Mutational analysis of a minibinder against osmotically-inducible protein Y

The target was osmotically-inducible protein Y from Enterobacterales, modelled with this sequence: MVTLSGFVGSQAQAEHAVEVAGKVEGVKSVSDKLHVKDEDKQSVKSYAGDTATTSELKAKLLADDIVPSRNVKVETTEGVVQLSGEVKSQAQSDRAESIAKAIDGVKSVKNDLVVKP

The starting binder was a helical design of 92 residues: PSFEDRELYDALMEAMNGIIDKYNDLDVSDETIKATVKRFVEASEKEDFPESFREVKRRLEELREASEEGDVSVETLMKKIAAVLLALLKVQ

A model of the two together, with the target as the first chain:
Amino acid sequence: MVTLSGFVGSQAQAEHAVEVAGKVEGVKSVSDKLHVKDEDKQSVKSYAGDTATTSELKAKLLADDIVPSRNVKVETTEGVVQLSGEVKSQAQSDRAESIAKAIDGVKSVKNDLVVKP
Amino acid sequence: PSFEDRELYDALMEAMNGIIDKYNDLDVSDETIKATVKRFVEASEKEDFPESFREVKRRLEELREASEEGDVSVETLMKKIAAVLLALLKVQ
């Protein structure tokens, strides 16, 4: 039987097995990735900047029919979005950037997409 | 209680971001992504969703239905994941 908590834990453990396997064994599934502390409660409020922005952008790109979202990597740091990867046309690159700029919390977009027809 | 709602939100958010990361990883096969999505759907079915998550639940049912189709593409599944994620962001 798989619970949502168990699913998330198994994903995190696969990623952590290489680097933290013998180190932090008291970690609850998702908590270790966030290093859960008092800051988690404040992080939830302040994360409206980076985490919510990144998630919304990823969702918008996935839903878009023009941008090949599978080939587009998104990273957000303090409101600066970096787009990287390959697209087939400048129109696709411009559209990805436009979608990113429309997201609340985005201060600027660093478009590093490479056009490879 | 609100603590359970916050934990549910965080778990769903992390689960879906993990699936998206696999989708963007060039070395991850379509079959692996589909299997991961199916496990996510099965896990999410066990959860009791509070009223505020009603739209999230609706989008998860749509994802479930799509995941049961034998010919469904990864791209279709990821569009459904996007719909769940957008609904989740509105719970806040």

The site had two main parts. Near the target's N-terminus, Leu4, Phe7 and Val8 formed a hydrophobic patch that met binder helices 1 and 2. Further along the target, a helical surface around Ala59 and Leu62 met binder helices 1 and 4, with target Lys58, Asp65 and Arg70 offering charged partners. Every structure and outcome described here was computed, with no measurement of affinity behind it. Each candidate was made from, and compared with, the current lead, which at first was the starting binder.

The first candidate, Leu86Phe in helix 4, ranked higher and became the current lead. Leucine had rested against target Ala59 alone, whereas phenylalanine also reached target Lys60 and Ala63. The broader ring probably covered more nonpolar surface, outweighing a lost contact between binder Leu85 and target Ser55.

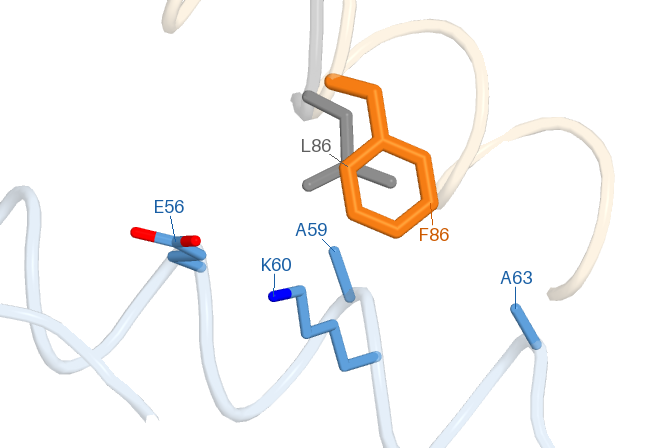
Leu86Phe is shown with the old side chain in gray, the new one in orange, and target Glu56, Ala59, Lys60 and Ala63 in blue. Throughout, dashed lines are the polar contacts of just the one model drawn; the discussion ignores those that don't recur across predictions.

Val28Ile in a loop, Lys46Glu in helix 2 and Leu85Tyr in helix 4 together scored far below the current lead. Position 28 stayed peripheral, and position 46 lost target Val2. The tyrosine kept target Ala59 and added Ser55, but binder Asn17 and Lys79 lost hydrogen bonds, and binder Leu89 left target Ala52. The ring may have crowded the interface, although this candidate could not separate the three mutations.

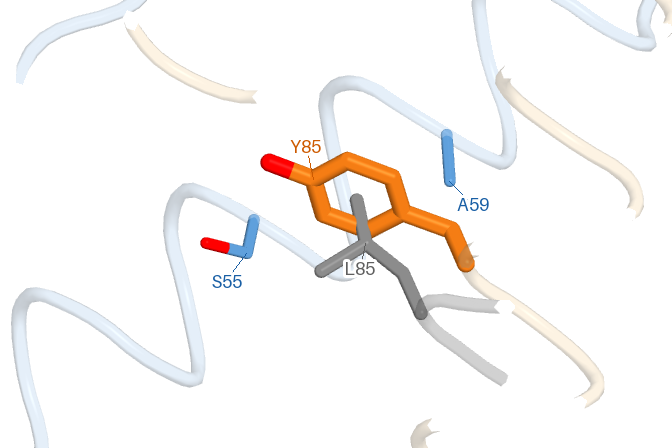
Leu85Tyr is shown with target Ser55 and Ala59.

Arg6Val and Tyr9His in helix 1, with Lys79Asn in helix 4, were predicted to weaken binding. The helix 1 residues gave up only glancing contacts. Lys79, however, had formed a salt bridge with target Asp65 and a hydrogen bond to the backbone of target Ala63. The shorter, uncharged asparagine made neither, which was the likeliest cost.

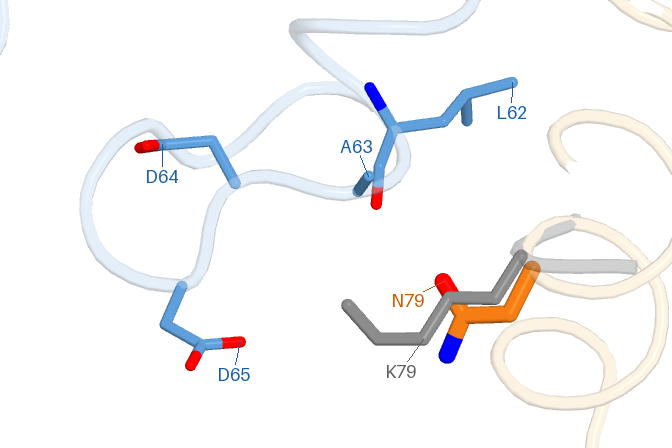
Lys79Asn is shown with target Leu62, Ala63, Asp64 and Asp65.

The loop mutation Leu26Pro was predicted to be tolerated. Leucine had only brushed target Asn71, so there was probably little to lose when proline made no lasting contact. The binder shifted, its Ala15 leaving target Phe7 while its Lys79 gained a hydrogen bond to the backbone of target Leu62. A tie was not enough to replace the current lead.

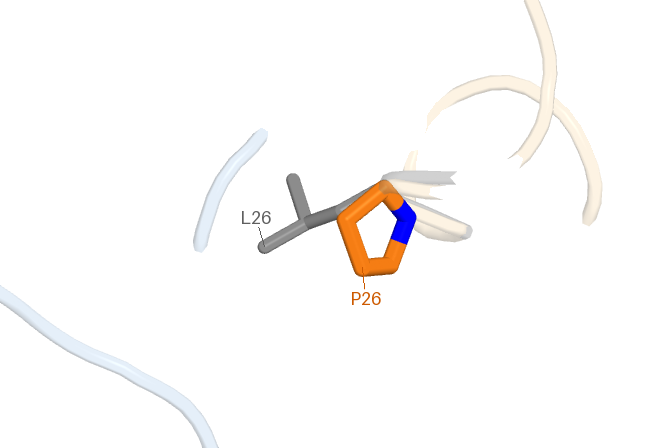
Leu26Pro is shown with the old binder superimposed on the new pose.

Asp21Glu in helix 1, with Thr36Ile and Glu42Leu in helix 2, ranked about level with the current lead. Position 21 lost its salt bridge to target Lys58 and came near the like charge of target Glu15, while binder Asn17 and Lys79 lost hydrogen bonds. Ile36 lay against target Phe7 as threonine had, and position 42 remained marginal. The contacts did not explain why these losses cost so little.

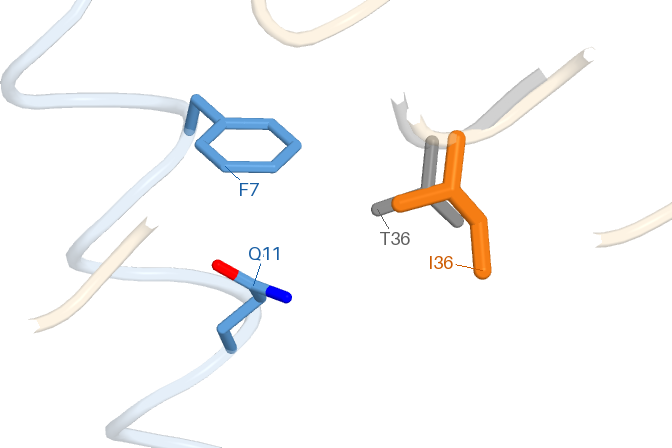
Thr36Ile is shown with target Phe7 and Gln11.

Combining Asp21Glu with Val28Glu in the loop and Glu65Ser in helix 3 left the ranking essentially unchanged. Binder position 28 still only grazed target Arg70, and binder position 65 stayed out of contact. The salt bridge to target Lys58 disappeared again and the binder moved, suggesting that this ion pair contributed little.

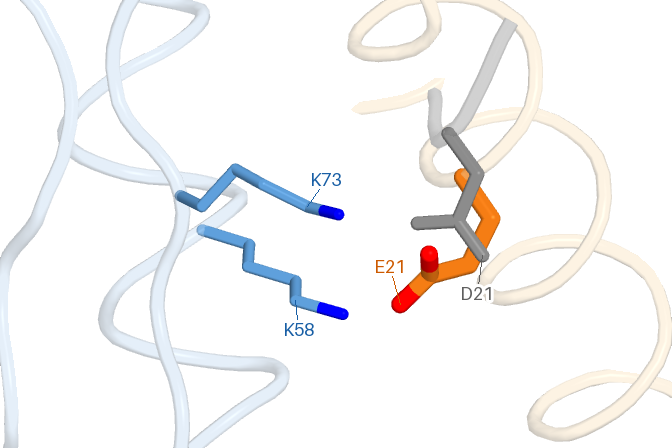
Asp21Glu is shown with target Lys58 and Lys73.

Asp21His alone was predicted to be neutral. Histidine leaned on target Glu15 instead of pairing with target Lys58, which also lost its hydrogen bond from binder Asn17. Position 21 thus appeared permissive. Salt bridges at a protein surface often add little, because water solvates the separated charges well.

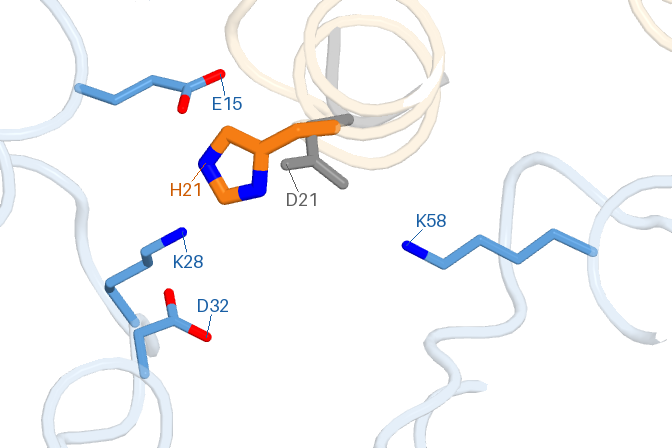
Asp21His is shown with target Glu15, Lys28, Asp32 and Lys58.

Ala15Lys in helix 1, with Asp30Glu and Ala43Tyr in helix 2, was predicted to be severely damaging. Glu30 preserved the salt bridge to target Arg70. Ala15 had touched target Phe7 and Ala43 target Thr3, but neither replacement found a stable partner. As the binder moved, its Phe40, Glu47 and Glu75 lost target Phe7, Leu4 and Arg70, respectively. One or both bulky replacements for alanine probably failed to fit against the hydrophobic patch.

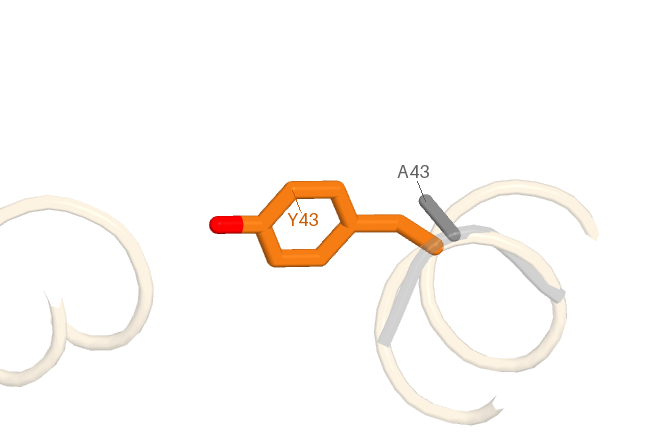
Ala43Tyr is shown with the old binder overlaid on the new pose.

Glu42Tyr in helix 2 scored about the same as the current lead. Glutamate had scarcely reached target Val2, and tyrosine made no persistent contact, so the ring apparently had nothing to bury itself against. The binder repositioned, losing contacts with target Leu4 and Phe7 at no evident cost.

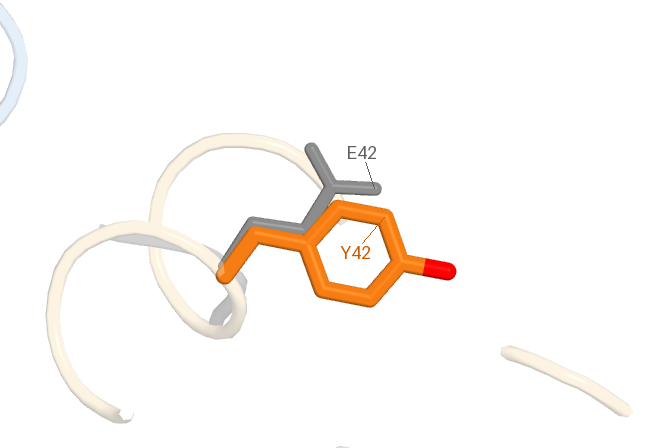
Glu42Tyr is shown with the old binder aligned to the new pose.

A candidate carrying Glu14Lys in helix 1 and Val74Ile and Ala82Met in helix 4 ranked far lower. No reliable binding arrangement was predicted, so its contacts could not be read. Previously, Glu14 had touched target Val8, Val74 had skimmed target Arg70, and Ala82 had nestled against target Ala59 and Leu62. Either the charge reversal or the added bulk could have been responsible.

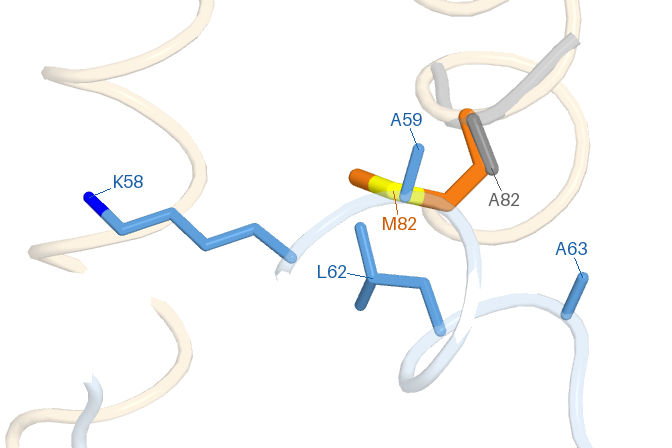
Ala82Met is superimposed on the earlier design's pose, with target Lys58, Ala59, Leu62 and Ala63.

Ile33Val and Thr36Arg in helix 2, with the reversion Phe86Leu, were predicted to weaken binding greatly. Position 33 had been marginal, but Arg36 abandoned target Phe7, and Leu86 kept target Ala59 and Lys60 without reaching Ala63. The binder also shifted. The reversion presumably surrendered the earlier gain, and a long, charged side chain beside the hydrophobic patch may have added to the loss.

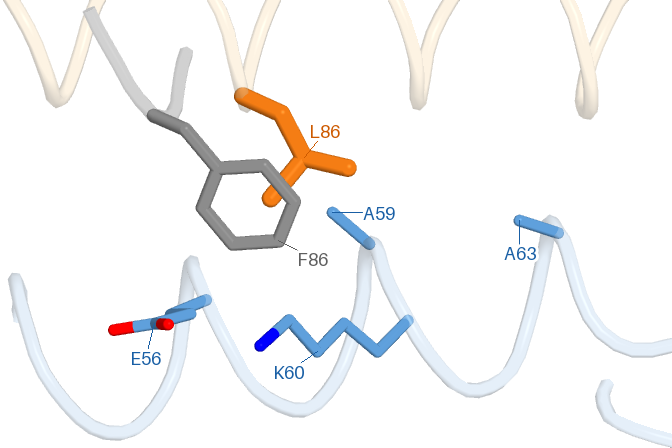
Phe86Leu is shown with target Glu56, Ala59, Lys60 and Ala63.

With Tyr23Asp in helix 1, the design scored far below the current lead. Tyrosine had lain against target Leu62 and Arg70 and made a backbone hydrogen bond with the latter. Aspartate instead formed a salt bridge with that arginine, and the binder moved, shedding contacts with target Leu4 and Phe7. An ion pair apparently could not replace the packing of an aromatic ring here.

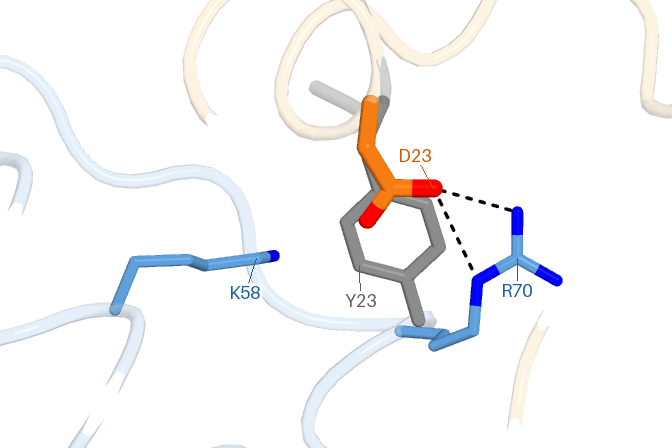
Tyr23Asp is shown with target Lys58 and Arg70, the old binder overlaid on the new pose.

Asn24Gln in helix 1 was predicted to be tolerated. Asparagine had hydrogen-bonded to the backbone of target Ser69 and Arg70. Glutamine bonded to the backbone of target Ser69 and Val72 and rested against Arg70. Either amide seemed able to satisfy this stretch of backbone, and the current lead was retained.

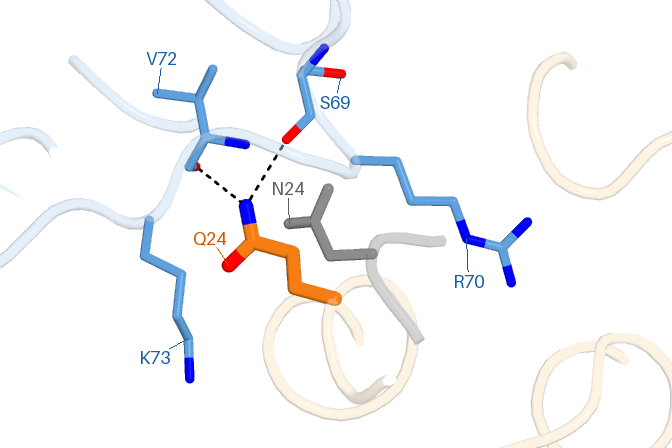
Asn24Gln is shown with target Ser69, Arg70, Val72 and Lys73.

On its own, Ala82Met was predicted to be highly damaging. Again no dependable complex emerged, so this mutation was sufficient to account for the result of the earlier combination containing it. The alanine methyl group against target Ala59 and Leu62 probably occupied a space too tight for methionine.

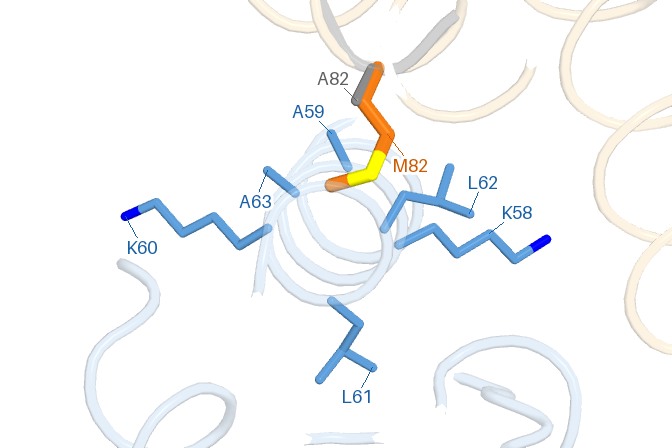
Ala82Met is placed on the earlier design's pose, with target residues Lys58 through Ala63.

Leu85Tyr by itself ranked far lower than the current lead. Leucine had touched target Ala59, and tyrosine added target Ser55 and Glu56, with a hydrogen bond to the latter's backbone. Yet the binder shifted, and its Met13, Ala15 and Asn17 lost target Ser55, Phe7 and Lys58, respectively. The rigid ring seemed to gain local contacts by displacing helix 1.

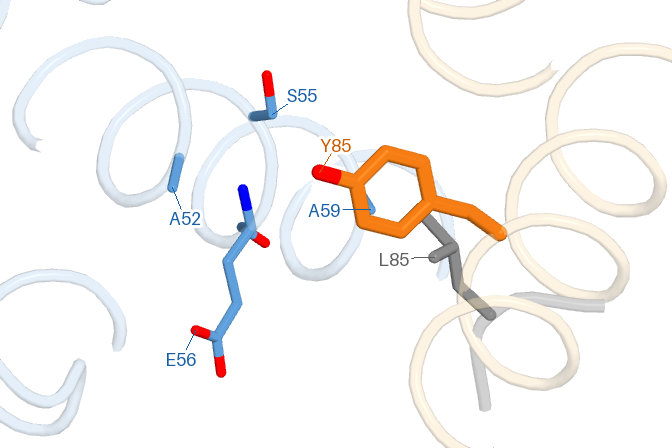
Leu85Tyr is shown with target Ala52, Ser55, Glu56 and Ala59.

Ala82Glu was predicted to weaken binding sharply. The binder could no longer be placed on the target with any certainty. Glutamate would have brought both bulk and a poorly solvated charge against target Ala59 and Leu62, consistent with a confined, nonpolar site.

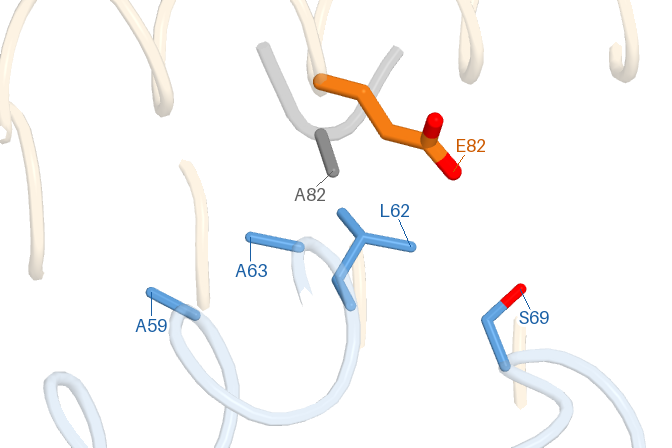
Ala82Glu is shown with target Ala59, Leu62, Ala63 and Ser69.

Ala43His and Lys46Ile in helix 2, together with Ala82Val, scored far below the current lead. His43 traded target Thr3 for a faint contact with Phe7, and Ile46 lost target Val2. Val82 still met target Ala59 and Leu62, but the binder moved and lost polar contacts with target Arg70. Even valine may have been too large, though the helix 2 mutations could also have been responsible.

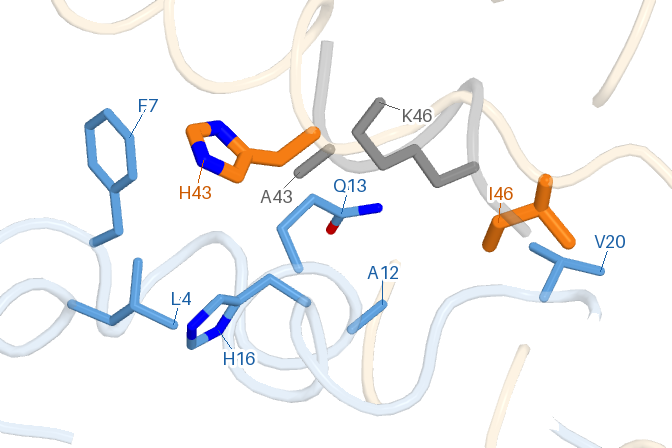
Ala43His and Lys46Ile are shown with target residues including Leu4, Phe7 and Ala12, the old binder overlaid on the new pose.

Asn24Gln in helix 1, with Glu75Arg and Leu85Met in helix 4, was predicted to be advantageous, and this candidate became the current lead. Gln24 repeated its earlier contacts. Position 75 exchanged a salt bridge with target Arg70 for one with target Asp65. Met85 kept target Ala59 and added Ser55, its flexible chain perhaps fitting where tyrosine could not. Elsewhere, binder Ala43 gained target Phe7, while binder Asn17, Asp21 and Lys79 lost polar contacts. Since Asn24Gln alone had been neutral, the gain probably involved one or both helix 4 mutations, but neither was tested alone.

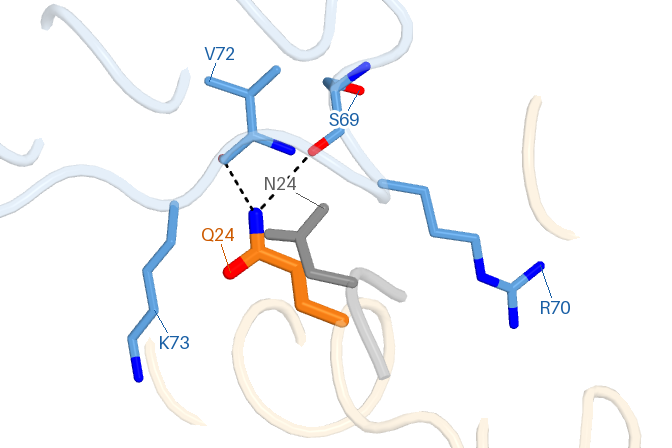
Asn24Gln is shown in this combination with target Ser69, Arg70, Val72 and Lys73.

Glu14Asp in helix 1 ranked about level with the current lead and was not adopted. The shorter side chain no longer reached target Val8, and in the shifted complex binder Ala11 and Leu12 left target Leu4, while binder Arg39 left target Phe7. The contacts did not reveal why this was tolerated.

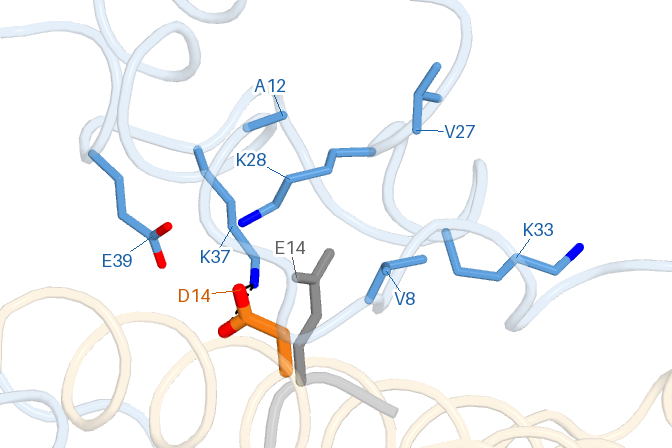
Glu14Asp is shown with target residues including Val8, Ala12, Val27 and Lys28.

The best design overall carried Asn24Gln, Glu75Arg, Leu85Met and Leu86Phe. It ranked far higher than the starting binder, and its interface was predicted with confidence.

Its sequence was: PSFEDRELYDALMEAMNGIIDKYQDLDVSDETIKATVKRFVEASEKEDFPESFREVKRRLEELREASEEGDVSVRTLMKKIAAVMFALLKVQ

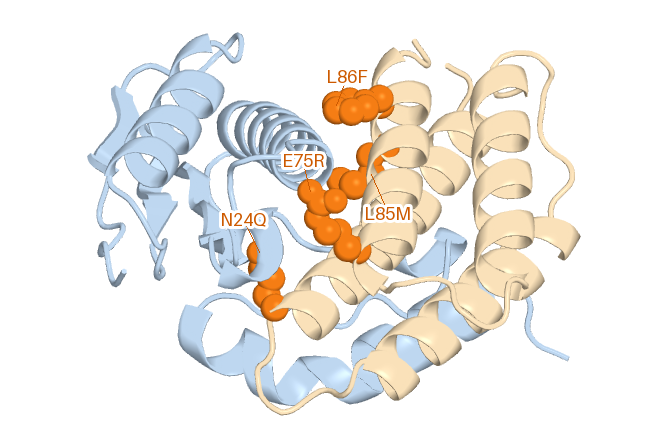
The final complex is shown with the target in pale blue, the binder in pale orange and the mutated side chains as orange spheres.

The predictions favored a binder that fitted closely around target Ala59 and Leu62. On the binder, this meant a small alanine at position 82, aromatic rings at 23 and 86, and methionine or leucine at 85. Around that core, the preferred design placed Lys79 and Arg75 toward target Asp65, Asp30 toward target Arg70, and an amide at position 24 against the target backbone. The patch at target Leu4 and Phe7 was met by binder Phe40 and appeared to suit small residues at binder positions 15 and 43 and an uncharged one at 36, although that evidence came only from combined mutations.

The predictions most clearly disfavored methionine or glutamate at binder position 82, tyrosine at 85 and aspartate in place of Tyr23, whereas binder positions 14, 21, 26 and 42 each accepted a substitution without benefit. Added local contacts were no guarantee of a higher ranking, and larger side chains seemed to help only where they left the rest of the binder well seated.